Researcher: The target is a phage protein from Streptococcus.

Target sequence: MNRKYKTKGTQEPTPRIRVAREHYERIIDLADECDMKLIDVLNQLLDFALEYAEVEEIQIPVKSLRVGGEKDGDD

Starting minibinder: MSDEEIEALVRRLLKNYPELAEYEDELIIEARQLYKELKAGEDLDSEYVYIFLSGKVGSASASKARLFQYMIDDIIEELRRRLNQ

In silico complex, binder last:
């Protein structure tokens, strides 16, 4: 698939994400203190965090009612 | 609201943010998108803010990014007020 470098005219919005205001405030304060751009701080934080990100499969136990079962979960 | 009304709103609010004058076109585009989202029933909860990922806005200095977010918050507030009329 080939993506065009620009879409039809200038009416396309800039890509953006929504973040919790609490996180934004911490990130922007770091950027201000370090004289960095907001996006550069965000990327450095993400670079670090994403090195530790893993996808894992987990089992979530659920309770169910069984009536008249023969299962012997008790010893 | 028409596109012309949204542009007028942005230009009016920019008087409070003269450092953002160079972002007028971007702000108008974003305001149209925000209006569309609010009209579609999106809850643009004030506990969340936008971080812009690219372009002239995404590469702004921290001080301009802060002002840009204040302006976006003001735009959302005005658009909500208009939609509640």
């Amino acid at each position: 698939m080939n993506r065009k470098y620009k879409t039809k005219g200038t009416q396309e919005p800039t890509p953006r994400i929504r973040v919790a205001r609490e996180h934004y405030e911490r990130i922007i304060d770091l950027a201000d203190e370090c004289d960095m751009k907001l996006i550069d701080v965000l990327n450095q934080l993400l670079d670090f965090a994403l090195e530790y990100a893993e996808v894992e499969e987990i089992q979530i136990p659920v309770k169910s009612l069984r009536v008249g079962g023969e299962k012997d979960g008790d010893d | 609201m028409s596109d012309e009304e949204i542009e007028a709103l942005v230009r009016r609010l920019l008087k409070n943010y003269p450092e953002l004058a160079e972002y007028e076109d971007e702000l108008i585009i974003e305001a149209r998108q925000l209006y569309k989202e609010l009209k579609a029933g999106e809850d643009l909860d004030s506990e969340y803010v936008y971080i812009f990922l690219s372009g002239k806005v995404g590469s702004a200095s921290a001080s301009k990014a802060r002002l840009f977010q204040y302006m976006i918050d003001d735009i959302i507030e005005e658009l909500r007020r208009r939609l509640n009329q």

Modeller: Every structure and every effect on binding here is computed by prediction, not measured.

Researcher: If the binder carried the swap A60M, would binding suffer?

Modeller: No, it is predicted to improve. In this loop, Ala60 and Met60 both only graze the target's Lys37 and Leu38, so the contacts don't explain the gain. This candidate becomes the template, the best design so far, on which further swaps are made.

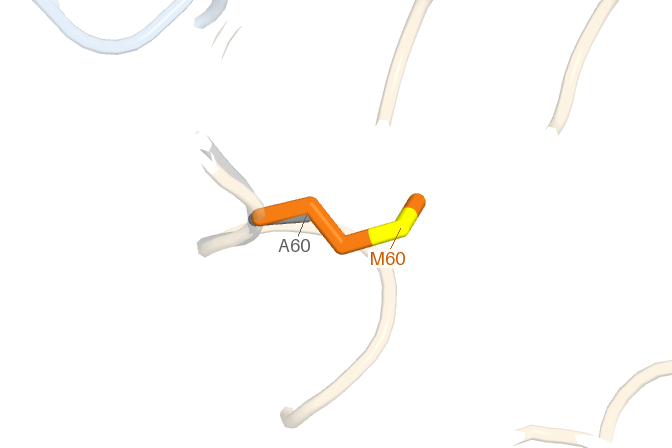
A60M, with no target residue near enough to draw; close-ups show old side chains in gray, new ones in orange and target residues in blue. Each close-up shows one of several predicted models, with close polar atoms joined by dashes; the text goes by what most predictions agree on, which may be fewer bonds.

Researcher: Does R66H favour binding or disfavour it?

Modeller: The prediction disfavours it. Arg66, in the binder's third helix, rests on the target's Ile28 and forms salt bridges with its Glu25, Asp29 and Asp32. With histidine, no reliable bound arrangement emerges. Shorter and mostly uncharged, it probably cannot serve that acidic patch.

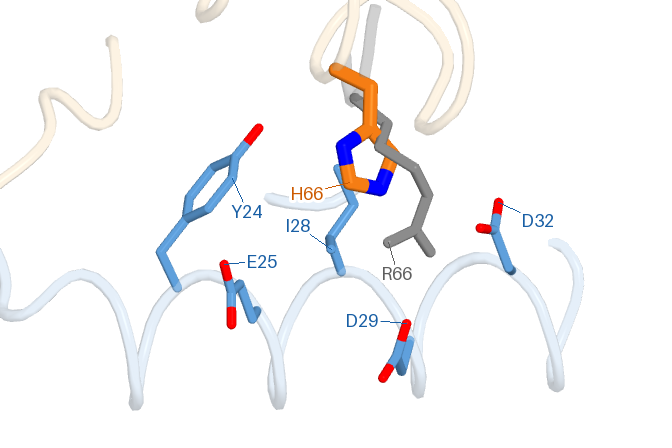
R66H beside target Tyr24, Glu25, Ile28, Asp29 and Asp32.

Researcher: Is the A62D candidate a stronger binder than the template, or a weaker one?

Modeller: A weaker one, as modelled. Ala62, in the same helix, fits against the target's Ala31 and Asp32. Aspartate leaves the docking uncertain, plausibly because it adds bulk and negative charge beside another acid.

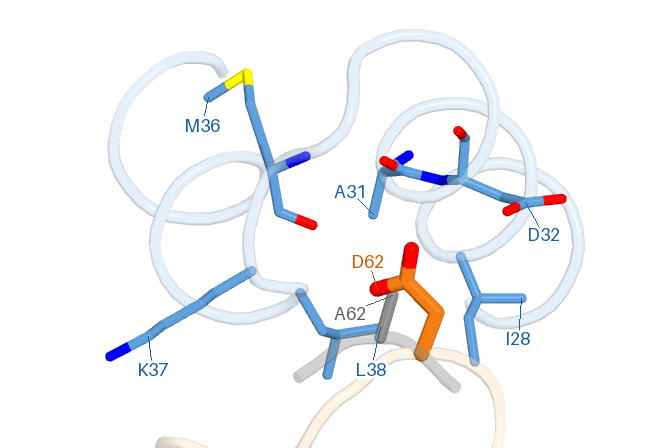
A62D with target Ile28, Ala31, Asp32 and Met36 to Leu38.

Researcher: Would S46Q bind more weakly or more strongly?

Modeller: Neither; the predictions are roughly equal. This loop residue hydrogen-bonds to the target's Arg21 through its backbone, which glutamine does as well as serine. The template keeps Ser46.

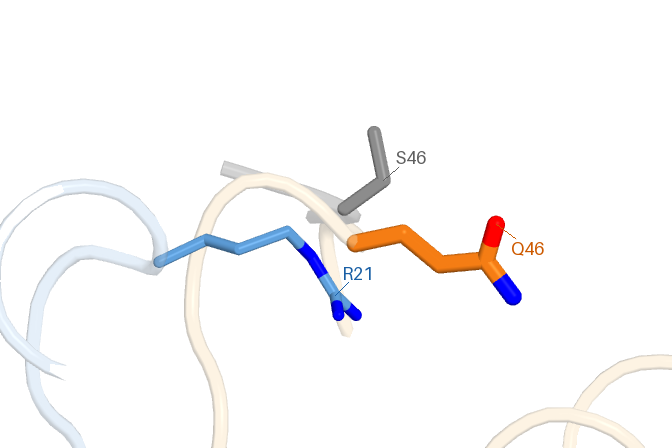
S46Q next to target Arg21.

Researcher: Is binding lost with Y50F?

Modeller: No, a gain is predicted. On the binder's strand, either ring lies against the target's Arg16 and Arg18. The hydroxyl seems dispensable, though the unchanged contacts don't show why removing it helps. Phe50 joins the template.

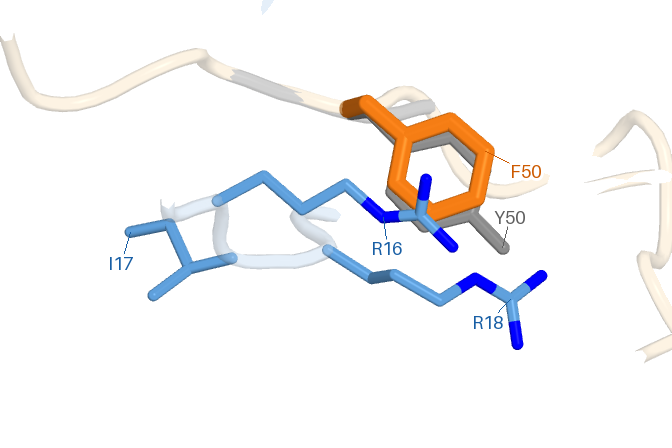
Y50F alongside target Arg16, Ile17 and Arg18.

Researcher: How do E37P, E47N and Y48F together alter recognition of the target?

Modeller: Predicted recognition worsens sharply. Asn47 keeps the backbone bond to the target's Arg21, and Phe48 still covers its Arg18, Val19 and Ala20. But Pro37 forfeits a salt bridge to target Arg16, and the binder's Glu30 lets go of target Pro13 and Thr14. Proline may distort the second helix, although no swap is isolated here.

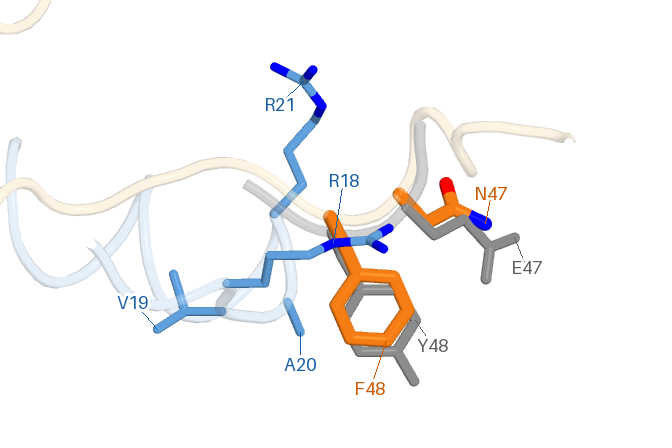
Y48F and E47N with target Arg18 to Arg21.

Researcher: Would binding suffer with E30F?

Modeller: Yes, it is expected to. Glu30, in the second helix, touches the target's Pro13, hydrogen-bonds to its Thr14 and pairs with its Arg16. Phenylalanine merely leans on that arginine, and the binder's Gln33 also leaves Pro13. A ring seems a poor substitute for the charge pair.

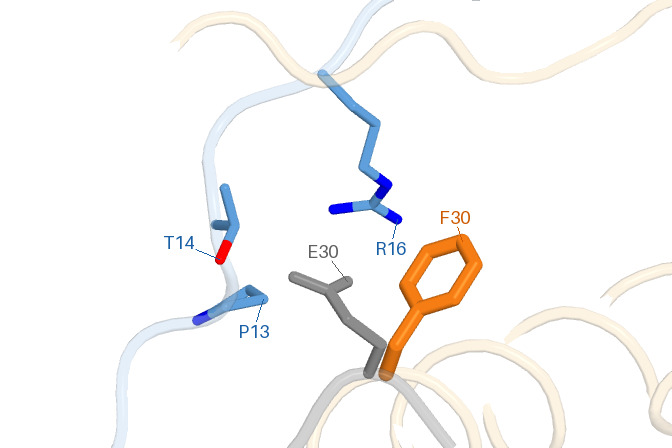
E30F near target Pro13, Thr14 and Arg16.

Researcher: Does D3E work for binding or against it?

Modeller: Neither, the prediction suggests. Neither acid makes a lasting target contact from the first helix. The binder's Ile29 picks up target Glu12, to no evident benefit, and the template stays as it is.

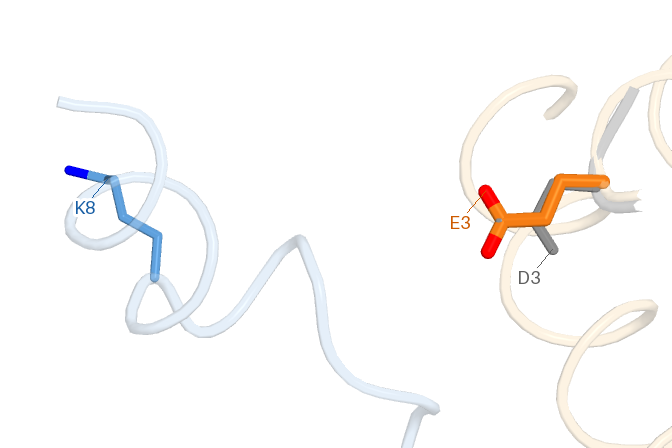
D3E with target Lys8.

Researcher: Which describes V49I better, a stronger binder or a weaker one?

Modeller: Neither; its computed binding is about equivalent. Like valine, isoleucine on this strand bonds backbone to backbone with the target's Val19 and touches its Arg21 and Tyr24. The binder's Gln69 loses Tyr24 and its Asp73 loses Arg21, with no apparent net cost. Val49 stays.

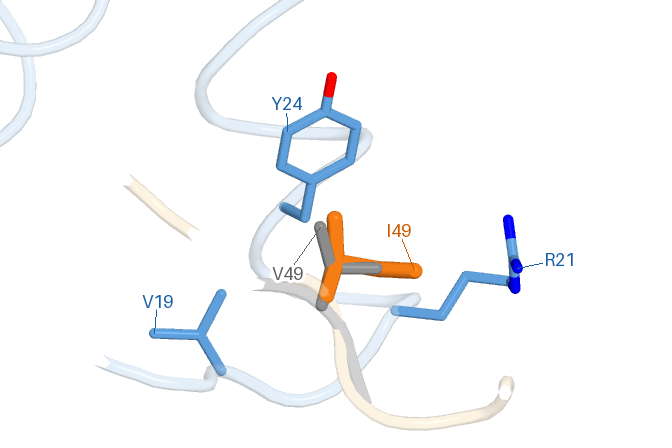
V49I against target Val19, Arg21 and Tyr24.

Researcher: Would F52L bind more weakly than the template, or more strongly?

Modeller: Far more weakly, by prediction. Phe52 lies on the binder's strand against the target's Thr14 and Arg16, and leucine yields no dependable complex. Being hydrophobic is apparently not enough; a flat aromatic face may suit the arginine better.

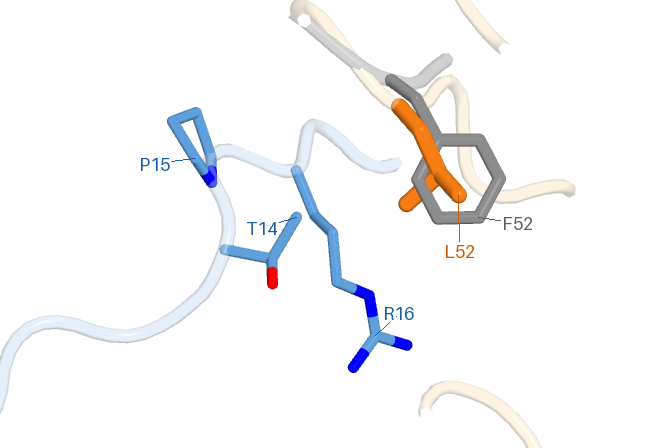
F52L beside target Thr14, Pro15 and Arg16.

Researcher: Does V57S lose binding?

Modeller: Yes, modelled binding falls steeply. Val57, in a loop, only brushes the target's Thr14, and serine has no stable contact. The binder's Ile51 loses target Leu38, while its Ala65 gains a backbone bond to target Tyr24. These shifts hardly explain such a drop; perhaps valine supports the loop's shape.

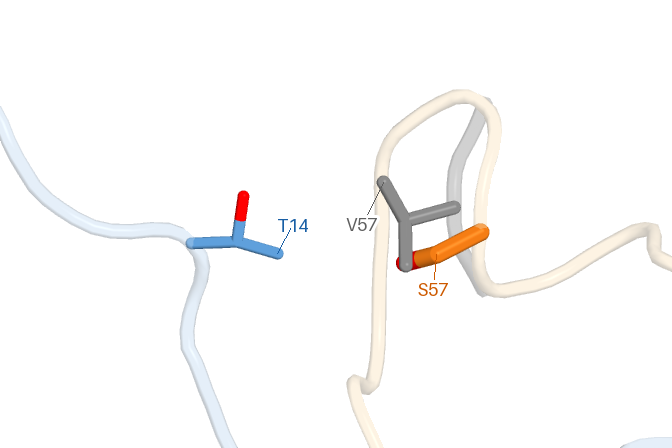
V57S near target Thr14.

Researcher: What does Q69L do to recognition?

Modeller: It worsens in the prediction. Both side chains reach the target's Tyr24 from the third helix, and the binder's Tyr48 even adds a backbone bond to target Arg18. The contacts leave the decline unexplained.

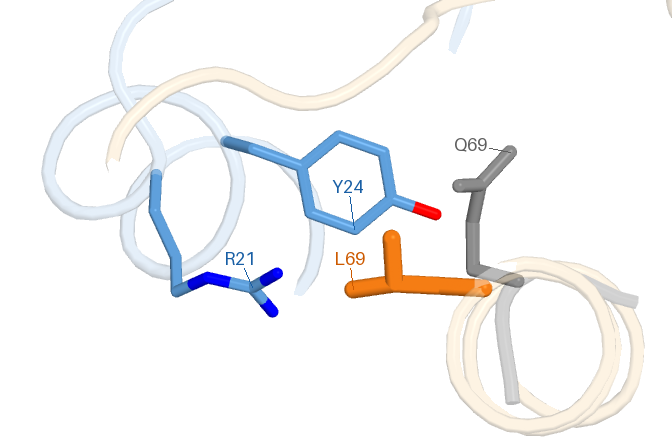
Q69L with target Arg21 and Tyr24.

Researcher: If V49A were made, would binding suffer?

Modeller: No, computed binding improves. Alanine retains valine's contacts with the target's Val19, Arg21 and Tyr24. The binder's Tyr48 and Ala65 gain backbone bonds to Arg21 and Tyr24 respectively, while its Glu30 trades target Pro13 and Thr14 for packing on Arg16. Since isoleucine gave no gain, less bulk may let the partners settle closer. Ala49 enters the template.

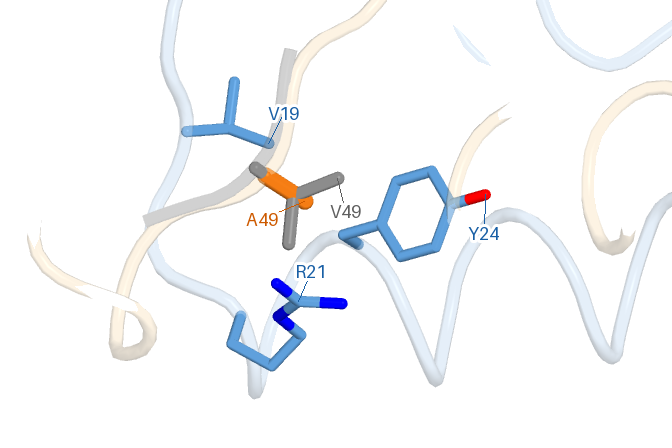
V49A against target Val19, Arg21 and Tyr24.

Researcher: Do D3E, L53T and S59E together favour binding or disfavour it?

Modeller: Neither, as predicted. Glu3 stays out of contact. Just past the strand, Thr53 keeps leucine's backbone bond to the target's Pro15 and its contact with Ile17, adds a side-chain bond to Pro15's backbone, and trades target Arg16 for Ile39. In the same loop, Glu59 forms a salt bridge with target Lys37, which serine only skimmed. The binder's Asp45 loses its bond to target Arg18, perhaps offsetting these gains. The template is unchanged.

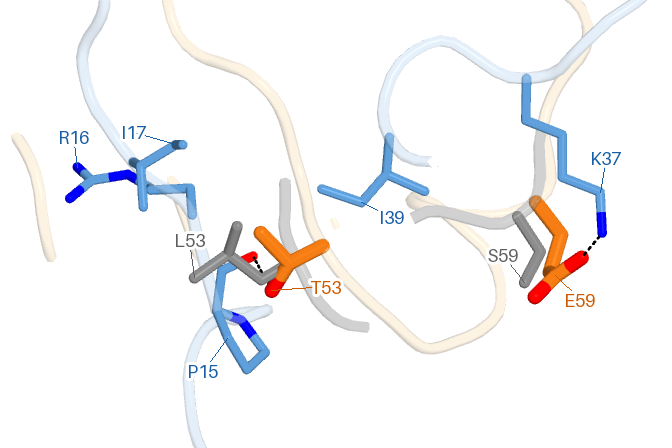
L53T and S59E with target Pro15 to Ile17, Lys37 and Ile39.

Researcher: Do D3E, F52Y and L53T make a stronger binder or a weaker one?

Modeller: A stronger one, in the model. Tyr52 preserves the ring against the target's Thr14 and Arg16. Thr53 again bonds twice to target Pro15 and reaches Ile39, this time keeping Arg16. The binder's Ile51 gains target Ile27 and Ile39, and its Val57 settles onto Thr14. Glu3, neutral alone, still makes no contact. Closer packing around the strand may explain the gain, but no single swap can be credited. All three enter the template.

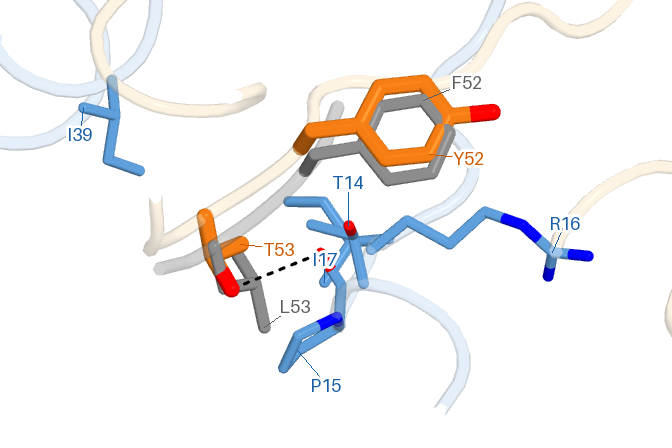
L53T and F52Y with target Thr14 to Ile17 and Ile39.

Researcher: Would D43N, D45S and A65T together bind more weakly or more strongly?

Modeller: About equally, by prediction. In the loop before the strand, Asn43 takes over the backbone bond to the target's Arg18 that Ser45 gives up. In the third helix, Thr65 adds target Ile28 to alanine's contact with Leu38, and Arg66 gains a salt bridge to target Asp32. But the binder's Ile51 loses target Tyr24, Ile27 and Ile39. The changes seem to cancel, and none is kept.

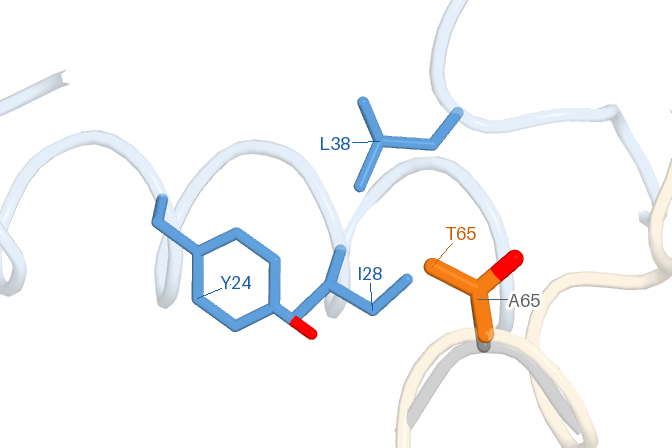
A65T beside target Tyr24, Ile28 and Leu38.

Researcher: Is binding lost with F50E, Y52N and S54T?

Modeller: Yes, a large decline is predicted, with no trustworthy docking. Both rings that covered the target's Arg16 are gone, whereas Ser54 had only slight contact with its Thr14 and Pro15. Losing the aromatic surface is the likely cause, even with an acid offered to the arginines, but the swaps can't be separated.

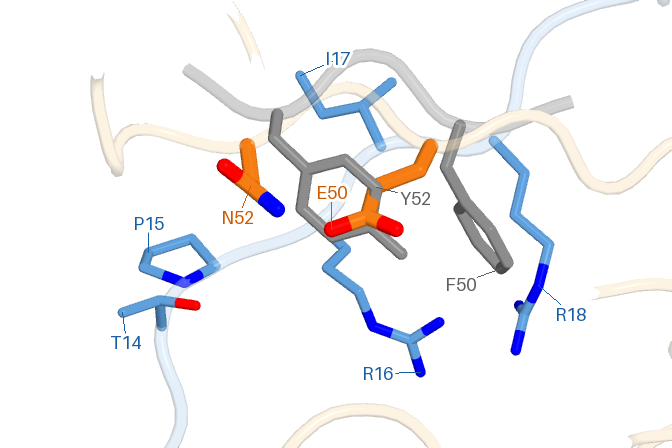
F50E and Y52N along target Thr14 to Arg18.

Researcher: How does G58P alter recognition?

Modeller: Modelled recognition worsens. Gly58 sits lightly by the target's Lys37 and Ile39. Proline presses on Ile39, and the binder's Arg66 gains target Asp32, but binder Ile51 loses target Ile27 and Ile39, and binder Thr53 loses Arg16. A stiffer loop may unseat the neighbouring strand.

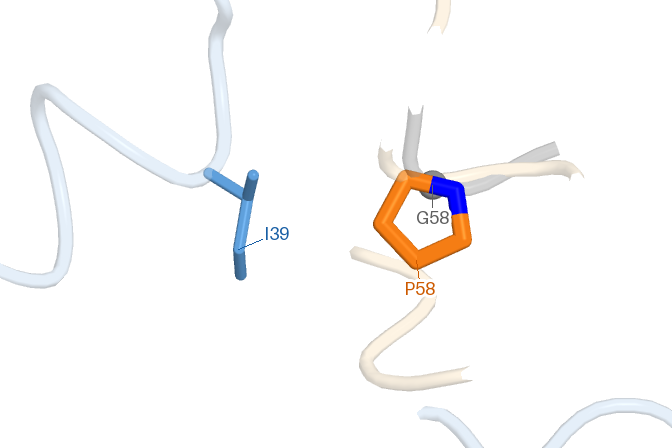
G58P next to target Ile39.

Researcher: Would binding suffer with E7L, A49M and Q69W?

Modeller: Yes, severely, the prediction says. Position 7, in the first helix, has no steady contact either way. Met49 keeps alanine's contacts, and Trp69 touches the target's Arg21 as well as Tyr24. Yet the binder's Tyr48 and Asp73 lose their bonds to Arg21, and its Arg66 loses target Glu25. Two bulky residues may crowd this spot, though no one swap can be blamed.

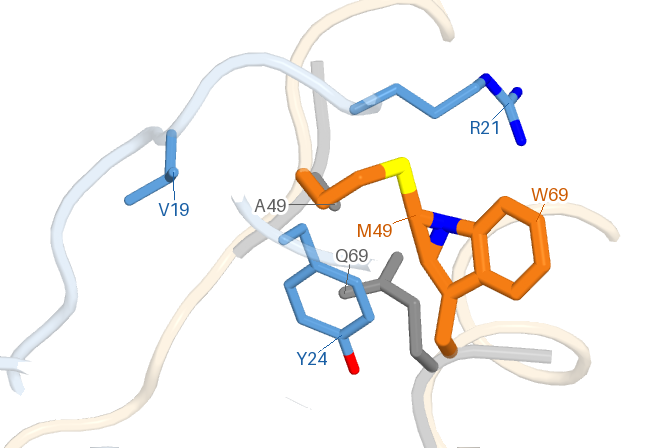
A49M and Q69W with target Val19, Arg21 and Tyr24.

Researcher: Which design comes out best overall?

Modeller: The template carrying D3E, V49A, Y50F, F52Y, L53T and A60M. It is predicted to bind far better than the start, with a confidently modelled interface.

Final sequence: MSEEEIEALVRRLLKNYPELAEYEDELIIEARQLYKELKAGEDLDSEYAFIYTSGKVGSMSASKARLFQYMIDDIIEELRRRLNQ

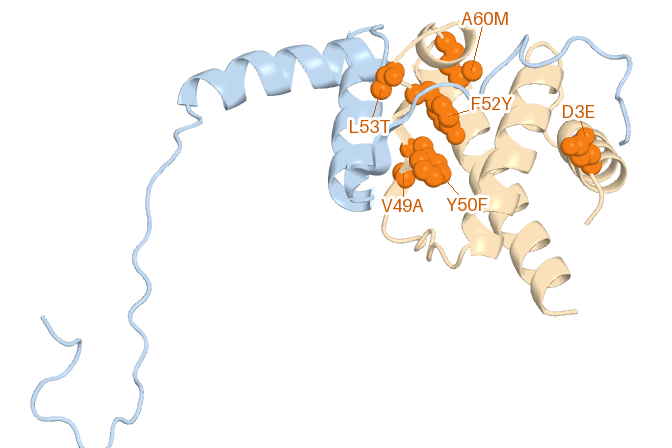
The final complex, with the target pale blue, the binder pale orange and side chains that differ from the start as orange spheres.

Researcher: What does this target want from a binder?

Modeller: The predictions favour a strand paired with the target's own, through backbone bonds from binder positions 47, 49, 51 and 53 to target Arg21, Val19, Ile17 and Pro15. On one face, aromatic rings at 48, 50 and 52 cover the stretch containing target Arg16 and Arg18. On the other, small Ala49 sits by target Tyr24, and Ile51 fills a hydrophobic patch including target Ile27, Leu38 and Ile39. Threonine suits 53, though it is only tested alongside other swaps.

Around the strand, they favour complementary charges: binder Glu30 and Glu37 for target Arg16, binder Asp73 for target Arg21, and binder Arg66 for the acidic patch around target Glu25 and Asp29. They also prefer binder Ala62, Val57 and Gly58 to the replacements tried, along with Met60 and Gln69, for reasons the contacts don't reveal.

They disfavour removing the ring at 52, giving up the charge at 30 or 66, putting an acid at 62, serine at 57 or proline at 58, and probably adding bulk at 49 and 69 together. Extra contacts alone do not ensure better predicted binding, especially when they come at the expense of the strand's packing.